# A minibinder against a *Pseudomonas syringae* acyl carrier protein

A helical methionine, with charged residues a turn away on either side, marks the binding site on this acyl carrier protein from the *Pseudomonas syringae* group. All structures and changes in binding described here are computationally predicted, not measured.

Target sequence: MNREAIKQKVFDALGIILVDKSVIDEGATFSELFLEDDDVENLFISLEEAFDLTFPRPIKQQAIDNASEFSLHMIVELVVMMGKETQSREEKDEKRKRKPGLQH

Starting minibinder, 93 residues: SKRRAQRKIDQAYSIVLNTLALMSPDDDKEQAELRVLGDRLEAVSEGFNEEFADPGYNDEGLLESFAQQAVSIGKELQVVFEKVKALKAARKK

Co-folded model of the target and the binder:
């Protein structure tokens, strides 16, 4: 899944929560978007479902505690990082299984 | 103590988040490095939670082991953070 598709899904999930979608910008912080604690929790639930991921609890807690430091860019990059490992790992494992082994 | 071990784990996660804040699509190598360290940190955090789920259980040697693992991972995370920060600064010129 490429970064632009991930970004669009994140923006779509946020657009369901926000009244005014025109304020959505990658540099916007959760505080600048006026997300309350429940909104942040709902956003993470939506993203976990949309991407089939589980975000570490310390990360979700820091998003609530430091809403002025947590931006949409960080969310996109977090999803990219977590999704990239799953896909890359499956591809590497498949190729390694088919490759003739080197014996020592 | 439990509080110290938890603080070191939280501090390491803070470095992960600060790195992500600066990450660019062009930082593929650093993304992979960050993912590996994030996986190691998650293993430490989950192991700590499992071993110390009982609020009455206390093993200072094991607590210090978890704290030191989090500190070690945090030092490696700081290196990745500094790389990403330098790459971002170079792009702003």

That methionine, target M81, meets L34 and R35 on helix 2 of the binder. On helix 1, Y13 lies against target P56, P58 and I59, L17 against target I59, Q62 and F70, and L20 against target E77 and L78. Each round mutates the baseline, meaning the best binder so far.

## The contact faces of the two helices

In round 1, L20->F + D28->S scores far below the baseline. The binder can no longer be placed reliably. Since D28 has no stable target contact, the likelier cause is a phenyl ring too bulky for leucine's place against target E77 and L78.

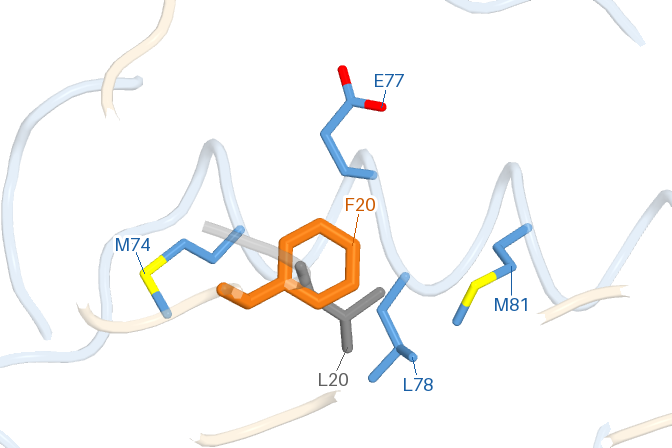
L20->F, with the old side chain gray, the new one orange, and target M74, E77, L78 and M81 blue. In every panel, a dashed line is a polar contact in that particular model; a bond that most other predictions lack is treated as absent in the text.

Round 2, Y13->L + L17->I + D28->A, is strongly disfavored by the calculation. Again no dependable complex emerges. Removing the ring from the target's prolines and adding a β-branched residue beside target F70 may both loosen the fit.

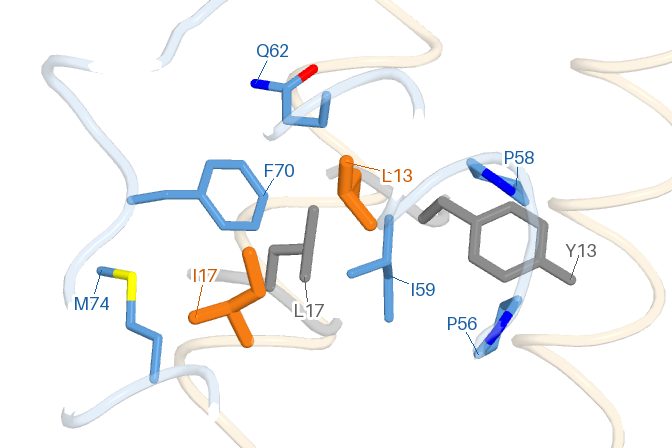
Y13->L + L17->I beside target P56, P58, I59, Q62 and F70.

With G38->Y + K93->N, round 3 is predicted to bind better and becomes the baseline. Glycine makes no lasting contact, whereas tyrosine reaches target P56, I59, M81 and M82. Position 93 stays out of the interface, so covering this nonpolar patch is the probable benefit, although neither mutation is tested alone.

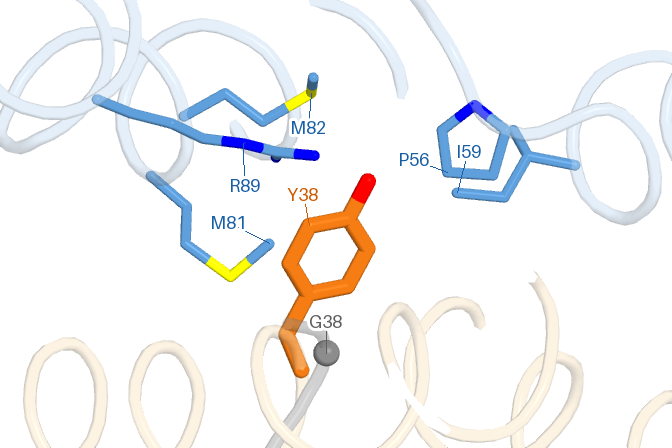
G38->Y among target P56, I59, M81 and M82.

## Around target M81

Round 4 introduces P25->W + R35->Y and scores below the baseline. Tryptophan only grazes target R3, against which proline rests. Tyrosine keeps contact with target M81 and E85 but loses arginine's hydrogen bond to the M81 backbone. Either loss could matter.

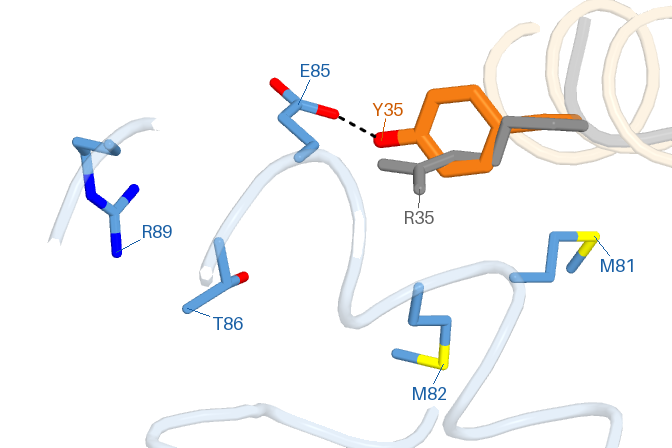
R35->Y near target M81, M82 and E85.

L34->Y + R35->E, in round 5, is far inferior by the score. Both positions still touch target M81, E35 forms a salt bridge with target K84, and binder Y38 gains target L78. The backbone hydrogen bond disappears, however, and a carboxylate near target E85 or the extra bulk at 34 may add to the cost.

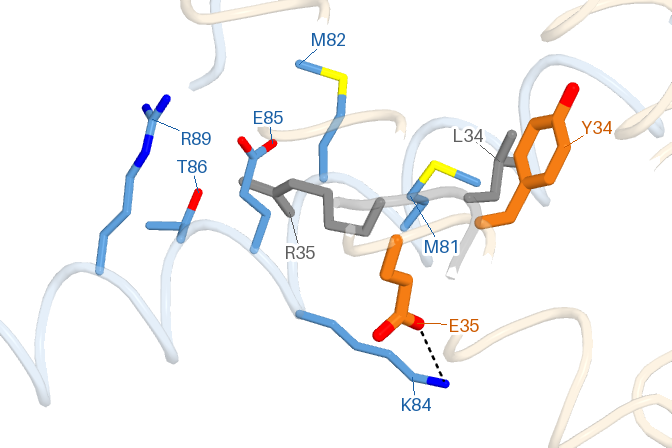
L34->Y + R35->E beside target M81, K84 and E85.

## The proline patch and the target helix beside it

In round 6, L20->Y + S45->F is strongly disfavored by the calculation. The binder's placement becomes uncertain, leaving no new contacts to interpret. The result echoes round 1 and suggests that rings fit poorly against target E77 and L78, though F45 may contribute.

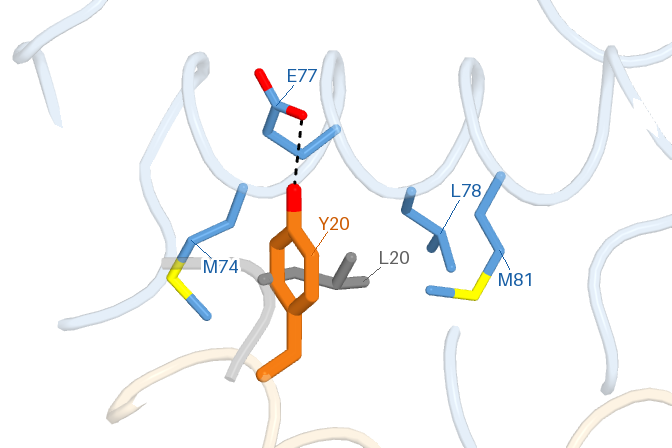
L20->Y with target M74, E77, L78 and M81.

Round 7, L34->F + E42->R + S45->Q, is predicted to bind worse. F34 retains target M81, Q45 remains as marginal to target P58 as serine, and binder Y38 gains target L78. The charge reversal at 42 trades a salt bridge with target R89 for a hydrogen bond to the backbone of target T54, while binder D10 loses a backbone hydrogen bond with target Q62. These polar losses plausibly outweigh the gains.

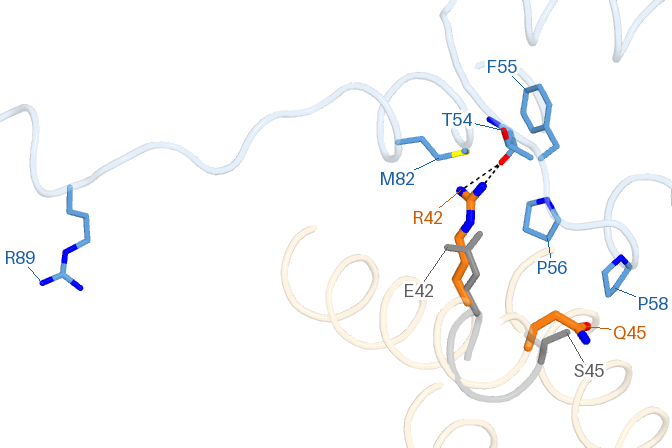
E42->R + S45->Q near target T54, P56, P58 and R89.

In round 8, Y13->M + L17->Q scores far below the baseline. The model settles on no reliable arrangement. As in round 2, the ring over the target's prolines is gone, and here a polar amide also replaces the leucine facing target F70 and M74, which probably prefer hydrocarbon.

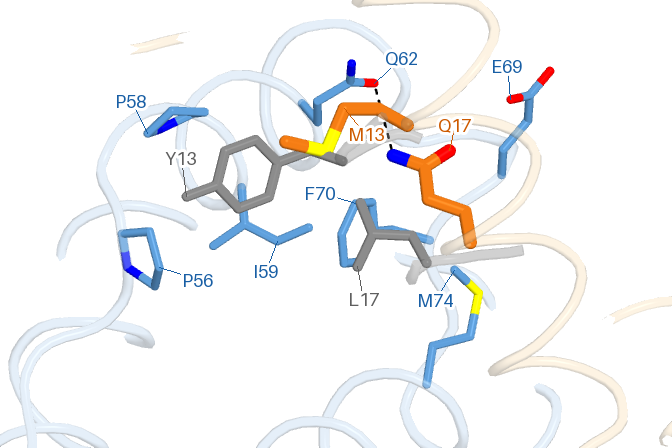
Y13->M + L17->Q beside target P56, P58, I59, F70 and M74.

Round 9, R35->K + S45->L, is favored by the calculation, and both mutations are carried forward. Lysine gives up the backbone hydrogen bond and lies along target M81 and K84, leaving E85. Leucine rests on target P58, which serine hardly reaches, and this added nonpolar contact may account for the gain.

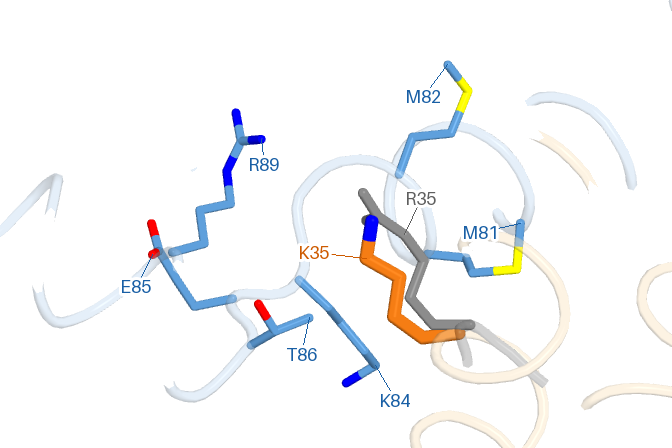
R35->K near target M81, K84 and E85.

## The surface around target F70 and M74

S14->K + L17->W is inferior by the score in round 10. K14 makes a backbone hydrogen bond with target Q62, which serine only brushes. Tryptophan keeps leucine's partners, adds target I75 and L78, and hydrogen-bonds to the backbone of target I59. Binder K35 loses target K84, but the contacts otherwise do not explain the decline.

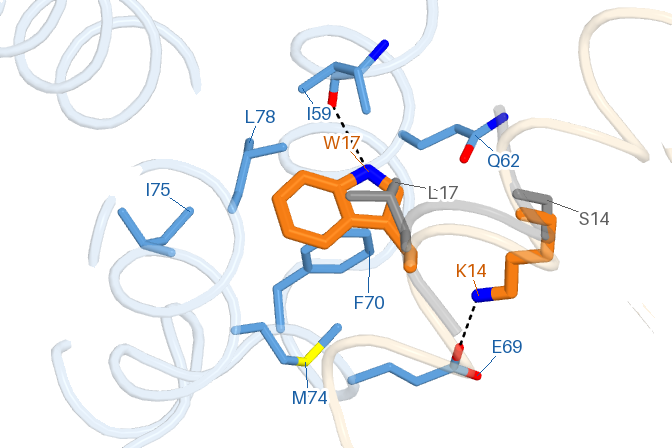
S14->K + L17->W among target I59, Q62, F70, M74, I75 and L78.

Round 11, L20->I + A32->Y + E42->M, scores about level with the baseline and is not retained. Isoleucine holds target E77 and L78 while exchanging M81 for M74, M42 settles onto target P56, and Y32 finds no partner. Binder L17 gains target L78 as binder M23 loses target E77. An aliphatic residue of leucine's size thus appears tolerable at 20.

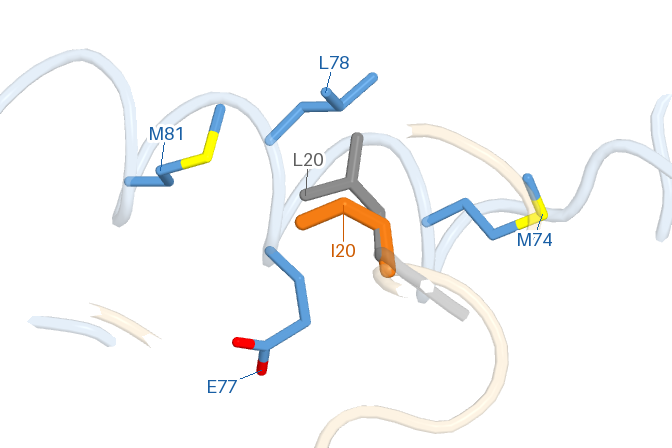
L20->I against target M74, E77, L78 and M81.

In round 12, L17->F + M23->L is predicted to bind far worse. Phenylalanine loses target I59, and L23 keeps the backbone hydrogen bond with target H73 but no longer lies against E77. Binder Y38 gains target L78, apparently too little to compensate.

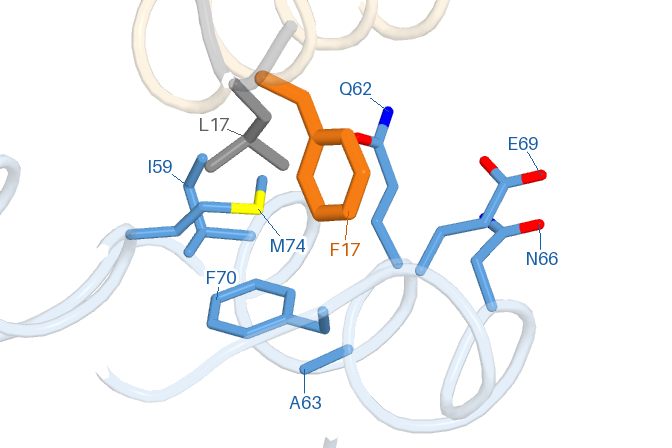
L17->F beside target I59, Q62, F70 and M74.

Round 13 tests L17->F + L34->W, which scores far below the baseline. F17 loses both target I59 and Q62. W34 stays on target M81, but binder Y38 loses that methionine, perhaps through crowding, and binder M23 loses target E77. The mutation shared with round 12 casts suspicion on F17 without isolating it.

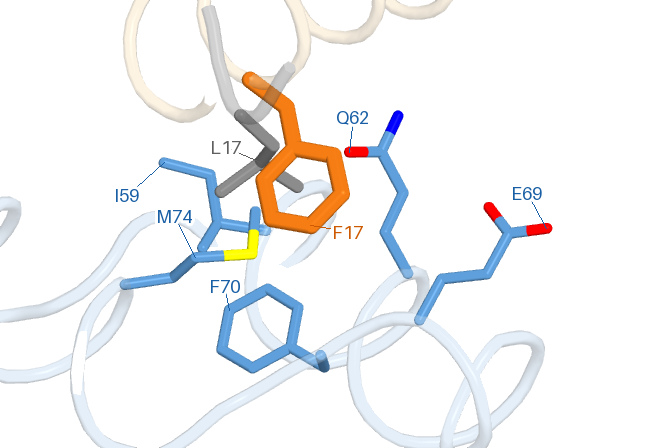
L17->F with target I59, Q62, E69, F70 and M74.

## The end of the target helix and neighboring contacts

M23->N + K35->F is disfavored by the calculation in round 14. Asparagine preserves the contacts with target H73 and E77, and phenylalanine adds target E85 to lysine's M81 and K84. The contacts offer no clear reason, though round 4 also places a ring at 35 and falls short.

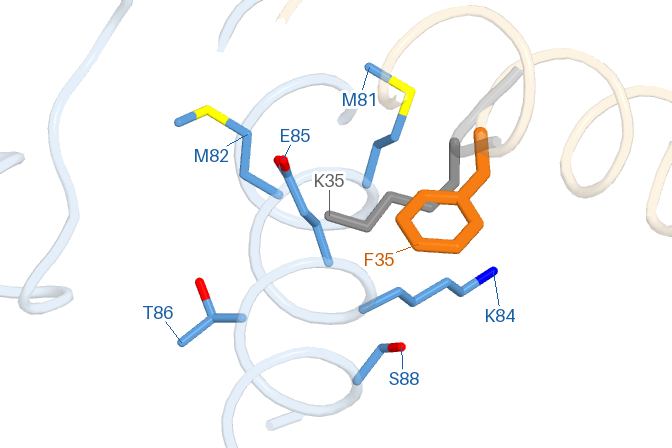
K35->F near target M81, K84 and E85.

Round 15, Q31->R + K35->R + Y38->W, is superior by the score and becomes the baseline. R31 exchanges glutamine's hydrogen bond to target K84 for a salt bridge with target E77 and contact with V80 and M81, despite approaching the like charge of target R3. R35 hydrogen-bonds to the backbone of target M81, M82 and G83, where a helix end offers carbonyls suited to a guanidinium group. W38 adds target L78 to tyrosine's patch. Binder L20 also gains a backbone hydrogen bond with target H73, and binder E42 closes on target P56. The credit belongs to the combination.

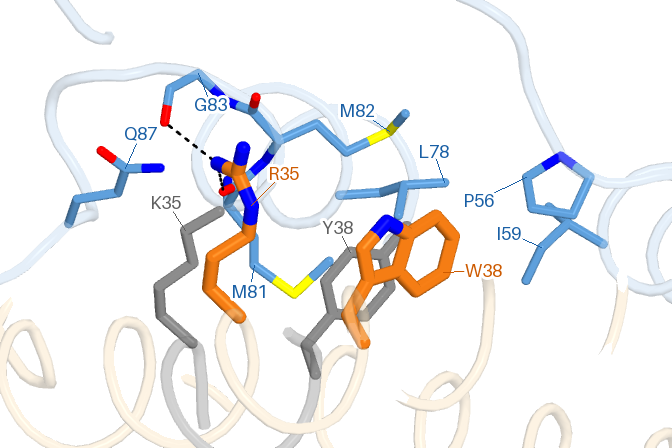
K35->R + Y38->W among target P56, I59, L78, M81, M82 and G83.

In round 16, S14->D + E42->Q leaves predicted binding essentially unchanged, and the baseline stands. Aspartate, like serine, only skims target Q62, while glutamine drops the contact with target P56. Both positions seem peripheral in this background.

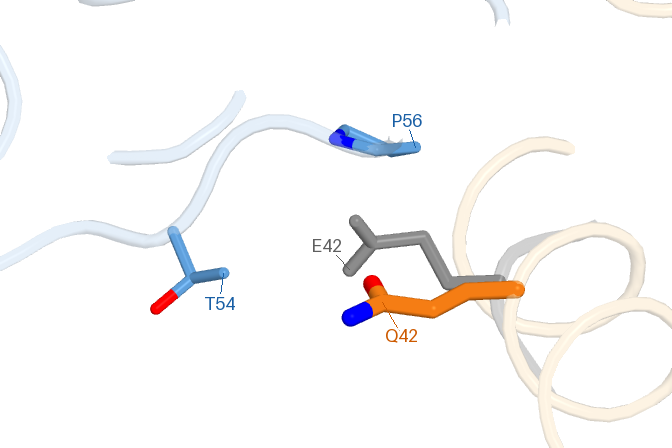
E42->Q beside target T54 and P56.

Round 17, Y13->E + L20->V + L45->W, is far inferior by the score. E13 loses target P56, while V20 adds target M74, W45 spreads across target P56, R57 and P58, and binder L17 gains target L78. Binder M23 and R31 lose target E77 and V80 respectively, and R35 loses its hydrogen bond to target M82. A charge on the nonpolar proline patch is one plausible cause, and a shifted fit is another.

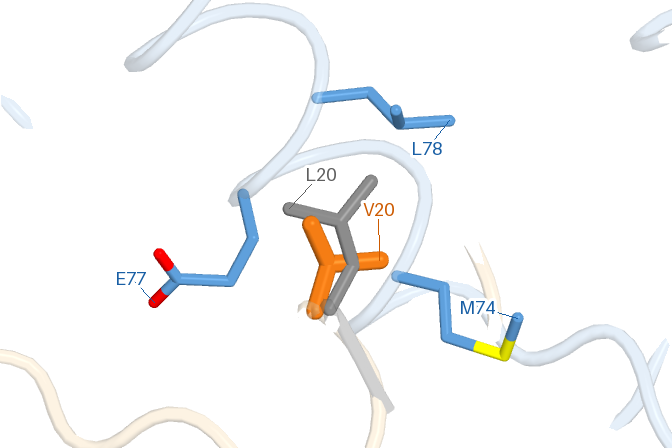
L20->V against target M74, E77 and L78.

## The interface as a whole

The best design is that of round 15, which scores far above the start. It carries Q31->R + G38->W + S45->L + K93->N, with position 35 returned to arginine.

Final sequence: SKRRAQRKIDQAYSIVLNTLALMSPDDDKERAELRVLWDRLEAVLEGFNEEFADPGYNDEGLLESFAQQAVSIGKELQVVFEKVKALKAARKN

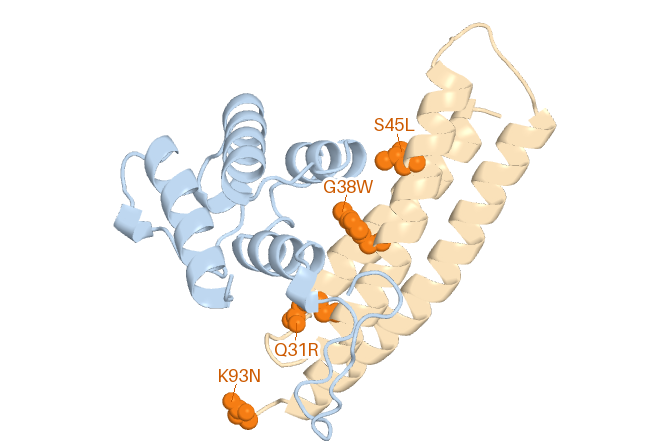
The final complex, with the target pale blue, the binder pale orange, and side chains that differ from the start as orange spheres.

The predictions favor a nonpolar core with polar contacts at its edge, although grouped mutations make each positional preference an inference. On binder helix 1, they favor tyrosine at 13 over the target's prolines, leucine at 17 against target F70 and M74, and leucine or isoleucine at 20, followed by methionine at loop position 23. On helix 2, they favor a large aromatic at 38 spanning target P56 to M82, leucine at 34 on target M81, and leucine at 45 on target P58. Long basic side chains suit 31, near target E77, and 35, at the end of the target helix.

The calculations argue against variants that remove the ring at 13, put a polar residue at 17 or an acid at 35, or place aromatics at 17, 20, 34 or 35. Added nonpolar bulk is expected to help mainly where a small residue leaves the target's hydrophobic surface uncovered.